# Fitting an antibody around a cysteine on an HPr domain protein

A cysteine sits where a helix gives way to a loop on the target, an HPr domain-containing protein. In the starting antibody Fv, the heavy chain's third binding loop, CDR-H3, hydrogen-bonds to its backbone. Heavy-chain aromatics rest on the neighboring helices, while the light chain meets a stretch rich in lysine and aspartate.

The target sequence: MRTKQVDIYQRYTPIPIAVLITAANCFDCDIYIDNGKSKVNVKNYDEMKKGLVTRNRNLLFYFDGKDEKAAEGRIEMLFQP

The starting Fv: VH: QVQLQESGPGLVKPSETLSLTCTVSGFSIIGSEWHWVRQAPGKGLEWLGVISAFGFQYYNTPFTSRLTISVDTSKNQFSLKLSSVTAADTAVYYCARLQGSYFDHWGQGTLVTVSS VL: EIVLTQSPDFQSVTPKEKVTITCRASQSIDYTLHWYQQKPDQSPKLLIKHASDSVSGIPSRFSGSGSGTDFTLTINSLEAEDAATYYCQQRVEIPYTFGQGTKLEIK

Here is the predicted structure of the unmutated complex.
């Protein structure tokens, strides 16, 4: 298991959830966000639509599986300016 | 069943633009990331670049000045243009879908020969 | 850029022998290393995913091992139809890279 905290305001514009979902679905590992209340499956559109509400500048991602290092790198890349 | 098929001219003159299209069937192009890979005769596989329908794209370093990859969601296709070609660009060109960090579906490949 | 170096480049092999091909990564890629088989005039075909995971429809004589930087593809009892070129591939970071290939020929 790997974890990564990202600053959602590091980019000039916010990343659409469709971009995150599409990137996450390219990996076999489990990918979740902790929104302070529950774990949100990044690969699931309905969970992301309902559960991706944060009052914090930072999101905490969890990656668990054989390709977790690759998934972490790809998600990190999406949030780079 | 997901299927990918390359199409385009098999012969291109030096200094002109190589243009190929990959038609995707059995899966929506907006749902994944799409890649071009080539193989010069007798040589290994060379990754060219990637595109998604949502604006992500990246080209391998040697090709950044000559390569354009584009997507047409209405036709469920993505395309490659390589400008200023030379004999070194003669290769079999493959389109591929990436899933789970590996390429799970490949087109049949199309040979493009750069010759006068 | 992550460089993948395969060994050997070429091997002449006898049917029923055990064959071992190695792939070394220039930096750790954990388990995110995949093996492909390519027969003449064909597209590459996935053999092993995530270093050691089986792929549906692939004969059990193909197995993979390793993590980090050192990976091995093993063919436990070579068949004549296994004469092909084998590639390792990483996807940990862009640009995605392949090993230079290992060609197996039947003696």
């Amino acid at each position: 298991m790997r974890t990564k905290q990202v600053d959602i305001y590091q980019r000039y514009t916010p990343i659409p959830i469709a971009v995150l979902i599409t990137a996450a679905n390219c990996f076999d590992c489990d990918i979740y966000i902790d929104n302070g209340k529950s774990k949100v499956n990044v690969k699931n559109y309905d969970e992301m639509k309902k559960g991706l509400v944060t009052r914090n500048r930072n999101l905490l991602f969890y990656f668990d599986g054989k390709d977790e290092k690759a998934a972490e790198g790809r998600i990190e890349m999406l949030f780079q300016p | 069943q997901v299927q990918l098929q390359e199409s385009g001219p098999g012969l291109v003159k030096p200094s002109e633009t190589l243009s190929l299209t990959c038609t995707v069937s059995g899966f929506s192009i907006i749902g994944s990331e799409w890649h071009w890979v080539r193989q010069a005769p007798g040589k290994g596989l060379e990754w060219l670049g990637v595109i998604s329908a949502f604006g992500f794209q990246y080209y391998n370093t040697p090709f950044t000045s000559r390569l354009t990859i584009s997507v047409d969601t209405s036709k469920n296709q993505f395309s490659l243009k390589l400008s200023s070609v030379t004999a070194a660009d003669t290769a079999v060109y493959y389109c591929a879908r990436l899933q789970g960090s590996y390429f799970d579906h490949w087109g049949q490949g199309t040979l493009v020969t750069v010759s006068s | 850029e992550i460089v993948l170096t395969q060994s050997p480049d070429f091997q002449s092999v006898t049917p029923k022998e055990k064959v071992t091909i190695t792939c070394r990564a220039s930096q750790s890629i954990d388990y995110t290393l995949h093996w492909y088989q390519q027969k003449p005039d064909q597209s590459p075909k996935l053999l092993i995913k995530h270093a050691s995971d089986s792929v549906s429809g692939i004969p059990s004589r193909f197995s993979g091992s390793g993590s980090g930087t050192d990976f091995t593809l093993t063919i436990n009892s070579l068949e004549a139809e296994d004469a092909a070129t084998y590639y390792c591939q990483q996807r940990v970071e862009i640009p995605y890279t392949f090993g230079q290939g290992t060609k197996l020929e039947i003696k």

Every structure here, and every gain, loss or tie in binding, is computed rather than measured. Each design makes one substitution in the working design, meaning the best so far, and is compared with it. Antibody residues are labeled heavy or light and numbered sequentially along each chain, not by an antibody scheme.

## Nonpolar contacts along the helices

With light Thr32→Val, the antibody is predicted to bind the target more readily. This CDR-L1 threonine only grazes target Lys66, Asp67 and Ala70, whereas valine settles against Asp67 and Ala70. Trading a hydroxyl for a methyl group keeps the size, and plausibly suits the nonpolar alanine better. Valine joins the working design.

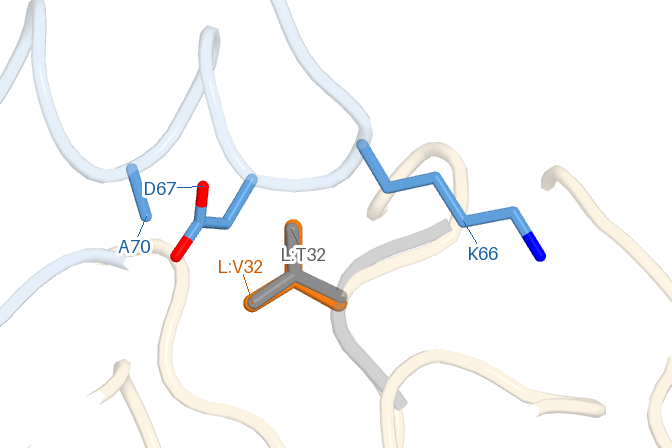
Light Thr32→Val beside target Lys66, Asp67 and Ala70, with the old side chain gray, the new one orange and target residues blue. Only one of the repeated predictions is pictured each time, with dashes for its possible hydrogen bonds; the description keeps to bonds found in a majority of the models.

Where heavy Phe54→Trp is made, predicted affinity is roughly preserved. Either ring at this CDR-H2 position lies against target Ala18 and Val19, so the small hydrophobic patch seems to offer little extra to a larger aromatic. Phenylalanine stays.

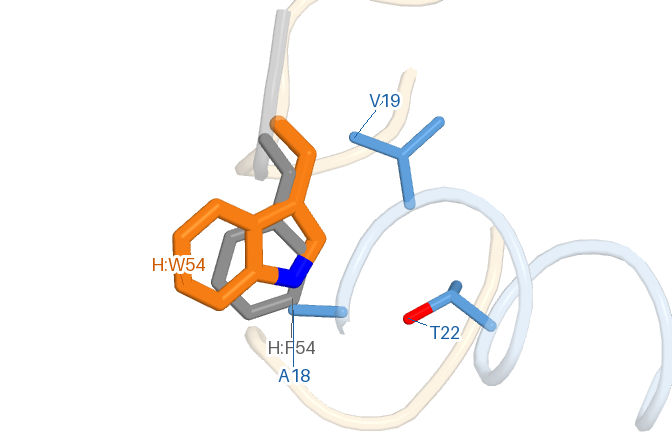
Heavy Phe54→Trp with target Ala18, Val19 and Thr22.

Next comes light Ile94→Leu, and the result is a tighter predicted binder. Both isomers contact target Met77 from CDR-L3, but new contacts appear elsewhere: light His50 rests on target Asp28, light Arg91 hydrogen-bonds to the backbone of target Cys26, and light Tyr96 hydrogen-bonds to target Arg74. Moving the side chain's branch point may let the light chain seat better. Leucine is carried forward.

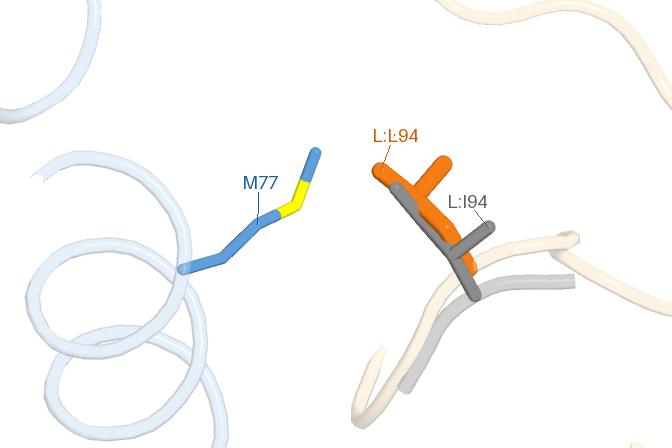
Light Ile94→Leu next to target Met77.

What light Val32→Ala does to modelled binding is essentially nothing. Alanine gives up valine's packing against target Asp67 and Ala70 and makes no lasting contact of its own. That suggests valine's advantage over threonine owes more to shedding the hydroxyl than to added packing. The working design keeps valine.

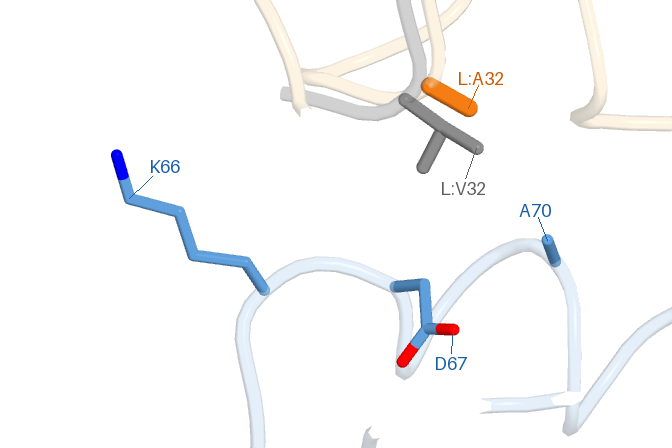
Light Val32→Ala near target Lys66, Asp67 and Ala70.

## The light chain and the target's positive charges

Given light Tyr96→Trp, the antibody is expected to bind far less readily. The CDR-L3 tyrosine hydrogen-bonds to target Arg74, while tryptophan, bulkier and without a hydroxyl, finds no stable partner. Light Arg91 also loses its bond to the backbone of target Cys26. A new hydrogen bond from heavy Tyr102 to target Asp28 apparently cannot compensate.

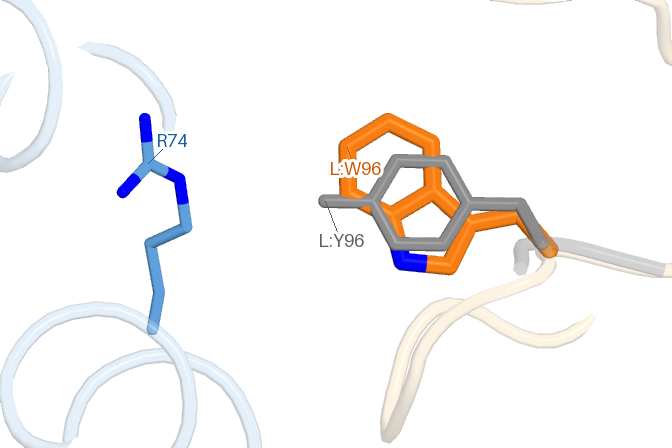
Light Tyr96→Trp beside target Arg74.

When light Ser52→Trp is made in CDR-L2, computed affinity slips. Serine hydrogen-bonds to target Lys66, and tryptophan simply leans against that lysine. A charged amino group is probably better served by a small oxygen acceptor than by a broad ring.

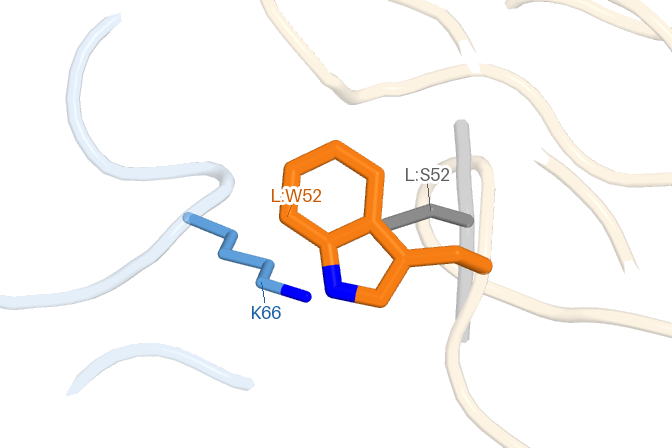
Light Ser52→Trp beside target Lys66.

The design with light Asp30→Met is a much looser binder in the prediction. This CDR-L1 aspartate forms a salt bridge with target Arg2 and touches target Lys69, and methionine retains only the lysine contact. Heavy Phe56 also parts from target Leu78, and light His50 from target Asp67. Removing a negative charge near two positive side chains is the likely cost.

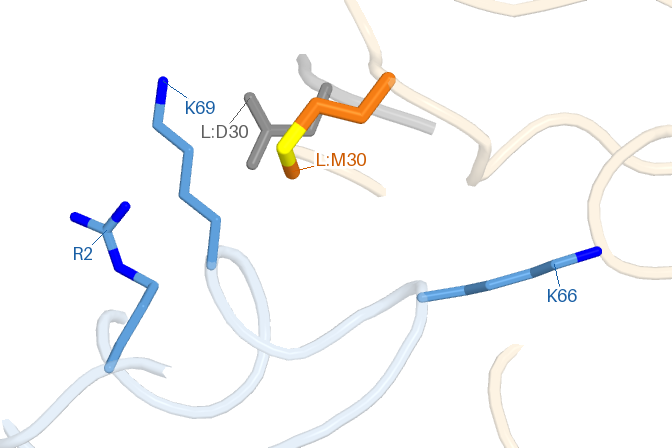
Light Asp30→Met with target Arg2, Lys66 and Lys69.

## The CDR3 loops at the center

What heavy Leu98→Tyr does to predicted binding is reduce it sharply. The CDR-H3 leucine only brushes target Cys26, and tyrosine presses against it, but heavy Phe54 loses contact with target Val19. Light Arg91 also moves away from the like charge of target Arg74, which ought to help. The larger ring may be disturbing the overall fit for one local contact.

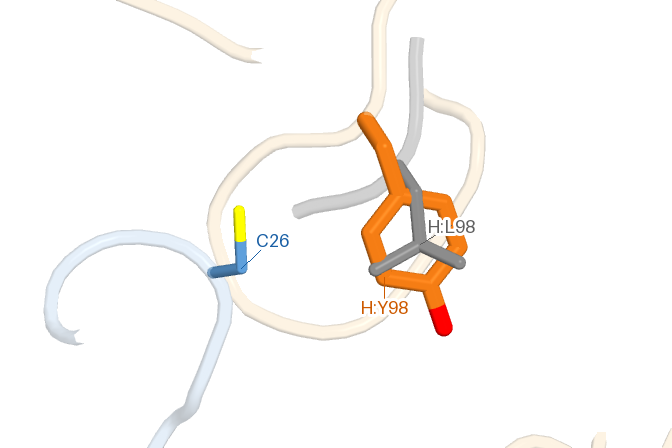
Heavy Leu98→Tyr next to target Cys26.

With heavy Ser101→Trp, the antibody is modelled to bind less readily. The main-chain hydrogen bond to target Cys26 survives, but serine's hydrogen bond and packing with target Asp67 give way to ring contacts with target Phe27 and Asp28. Light His50 loses its hydrogen bond to Asp28, and light Arg91 again leaves target Arg74. The added surface seems not to repay the lost polar bonds.

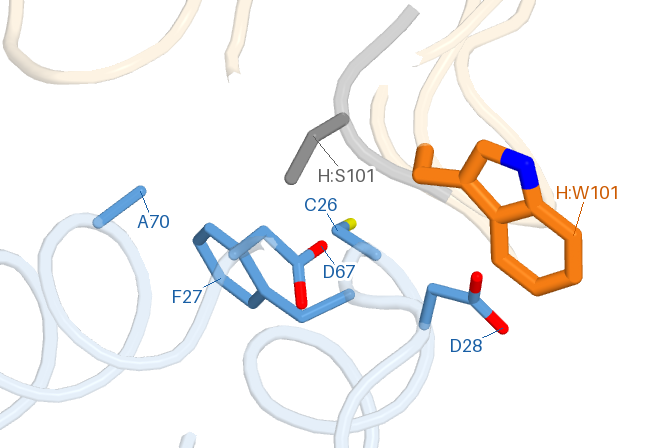
Heavy Ser101→Trp among target Cys26, Phe27, Asp28, Asp67 and Ala70.

Where light Val92→Trp enters CDR-L3, predicted affinity falls. Valine sits against target Lys69, and tryptophan reaches both Lys69 and Ala70. The contacts do not explain this decline, and valine stays.

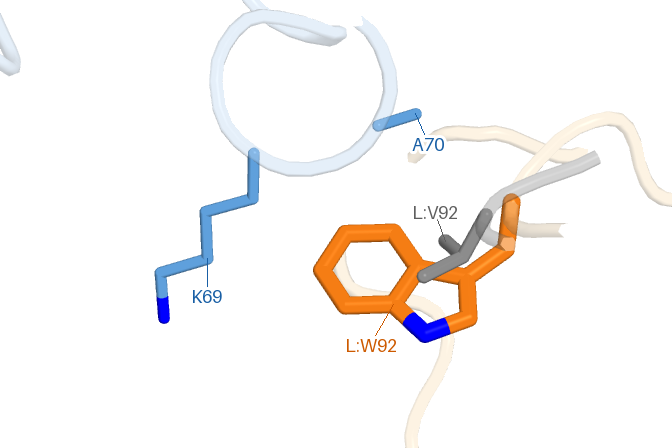
Light Val92→Trp with target Lys69 and Ala70.

## Heavy CDR1 and CDR2

Heavy Glu33→Arg yields a far looser predicted binder than the working design. The CDR-H1 glutamate lies against target Cys26 and forms a salt bridge with target Arg74. With arginine, the antibody cannot be placed reliably on the target. Turning an attractive charge pair into a repulsive one is a reasonable explanation.

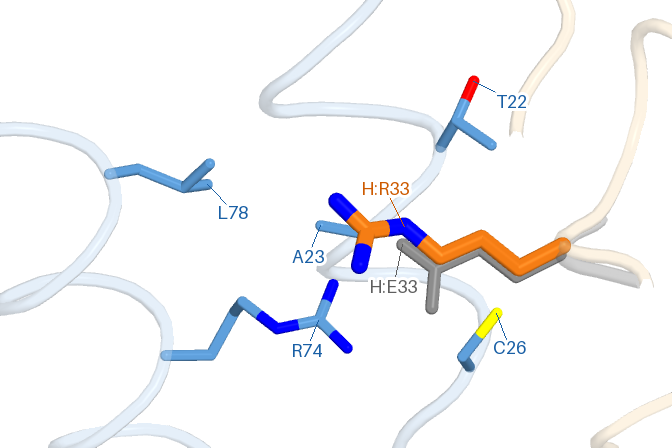
Heavy Glu33→Arg laid onto the earlier design's pose, with target Thr22, Ala23, Cys26, Arg74 and Leu78.

The effect of heavy Gly31→Ile on computed binding is negligible. Glycine and isoleucine alike only skim target Thr22, so this CDR-H1 position appears too peripheral to use a hydrophobic side chain. Glycine remains.

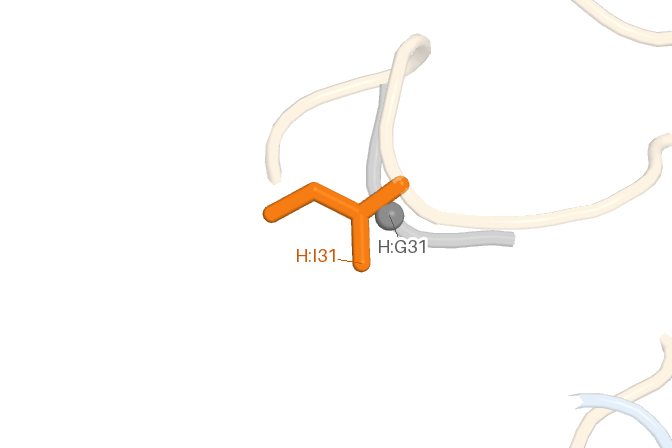
Heavy Gly31→Ile, with no target residue near enough to be drawn.

Carrying heavy Glu33→Ser, the antibody is predicted to bind much less readily. No dependable bound arrangement emerges once glutamate's contacts with target Cys26 and Arg74 are removed. Serine is small and neutral, so repulsion or crowding cannot account for both results at this position. The acidic side chain itself seems to be needed.

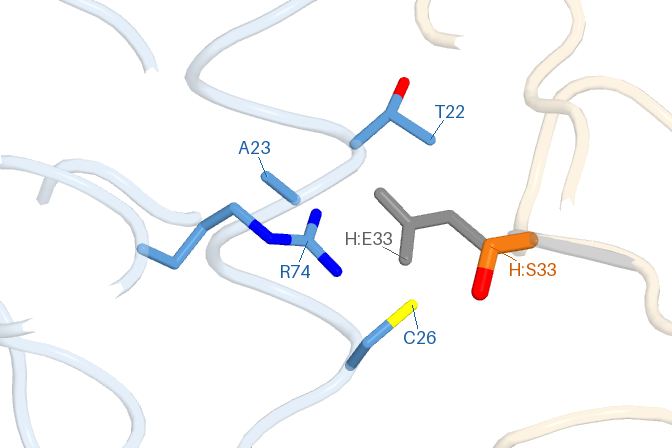
Heavy Glu33→Ser laid onto the earlier design's pose, with target Thr22, Ala23, Cys26 and Arg74.

When heavy Phe56→Met is made, expected affinity drops steeply. The CDR-H2 phenylalanine spans target Arg74, Met77 and Leu78, while the methionine design's placement is too uncertain to read contacts from. Hydrophobicity alone appears insufficient, and a flat, rigid ring may cover these three side chains as a flexible chain cannot.

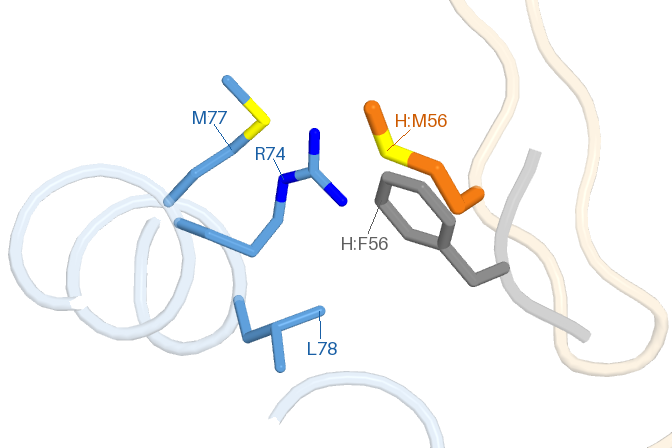
Heavy Phe56→Met with target Arg74, Met77 and Leu78.

## The light chain near target Ala70 and Arg74

Light Arg91→Thr produces a tighter predicted binder than the working design. The CDR-L3 arginine hydrogen-bonds to the backbone of target Cys26 and rests on target Phe27, but holds its positive charge close to target Arg74. Threonine makes only glancing contact with target Ala70, and light His50 loses its hydrogen bond to target Asp28. Relief from repulsion seems to outweigh those losses. Threonine enters the working design.

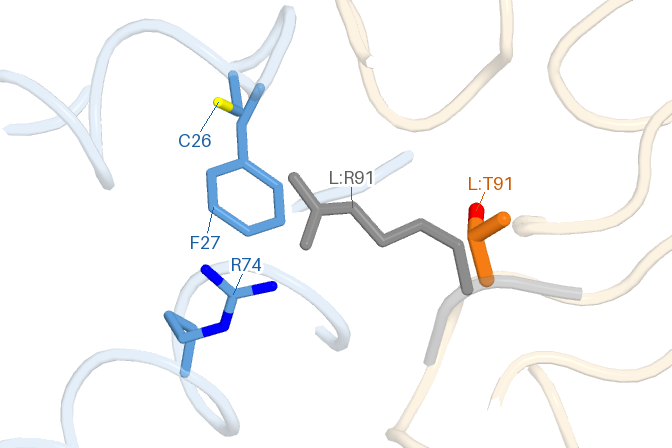
Light Arg91→Thr near target Cys26, Phe27 and Arg74.

What light Thr91→Lys does to modelled binding is weaken it. Where threonine hardly reaches the target, lysine restores the bond to the backbone of target Cys26. However, heavy Gly100 switches its main-chain bond from target Cys26 to Asn25, heavy Ser101 stops packing against target Asp67, and light Asp30 leaves target Lys69. Both lysine and arginine trail threonine, suggesting that a long, positive side chain fits poorly here.

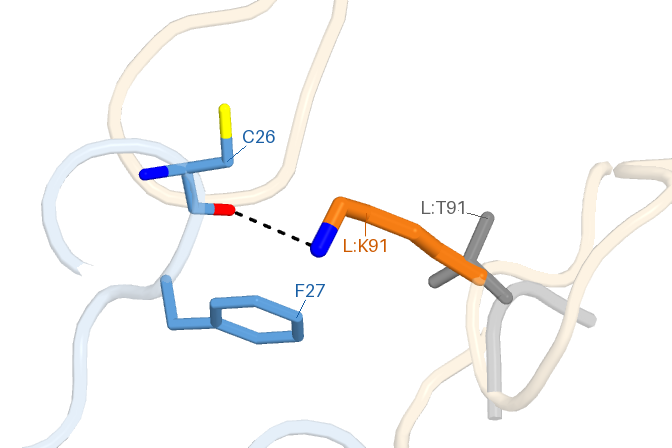
Light Thr91→Lys beside target Cys26 and Phe27.

With light Val32→Phe, the antibody is computed to bind far less readily. Valine's contacts with target Asp67 and Ala70 are replaced by contacts with Arg74 and Met77 as the antibody shifts. Heavy Ser32 gains a main-chain bond to target Asn25, and heavy Glu33 and Ser52 meet target Thr22. But heavy Glu33 loses its salt bridge, heavy Phe54 leaves target Ala18, and heavy Phe56 leaves target Arg74. The ring is probably too large for the original space, and valine stays.

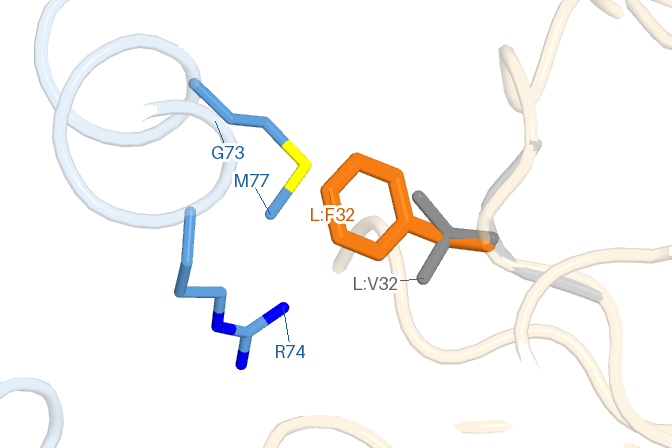
Light Val32→Phe with target Gly73, Arg74 and Met77, the old antibody laid onto the new pose.

## The whole interface

The best design combines light Thr32→Val, Ile94→Leu and Arg91→Thr with an unchanged heavy chain. It is predicted to bind far better than the starting Fv, and its interface is modelled with confidence.

Its sequence: VH: QVQLQESGPGLVKPSETLSLTCTVSGFSIIGSEWHWVRQAPGKGLEWLGVISAFGFQYYNTPFTSRLTISVDTSKNQFSLKLSSVTAADTAVYYCARLQGSYFDHWGQGTLVTVSS VL: EIVLTQSPDFQSVTPKEKVTITCRASQSIDYVLHWYQQKPDQSPKLLIKHASDSVSGIPSRFSGSGSGTDFTLTINSLEAEDAATYYCQQTVELPYTFGQGTKLEIK

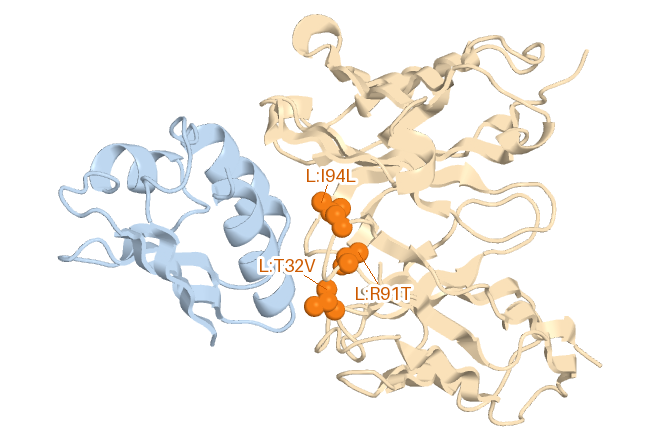
The final complex, with the target pale blue, the antibody pale orange and the side chains that differ from the start as orange spheres.

The predictions favor a binder that caters to target Arg74: glutamate at heavy 33 for the salt bridge, tyrosine at light 96 for a hydrogen bond, and phenylalanine at heavy 56 to cover it along with target Met77 and Leu78. Nearby, light 91 does better with neutral threonine than with a positive side chain, and light 94 with leucine than with isoleucine.

Around that core, they favor CDR-H3 holding the backbone of target Cys26, with leucine at heavy 98 and serine at heavy 101 bonding to target Asp67. The target's lysines suit short polar partners, aspartate at light 30 and serine at light 52. Light 32 is best small and nonpolar, while heavy 54 accepts phenylalanine or tryptophan.

The things to avoid are positive charge near target Arg74, loss of the acidic residues at heavy 33 and light 30, and bulky rings at heavy 98 and 101 or light 32, 52 and 92. On this surface, matching charge and size counts for more in the predictions than adding contacts.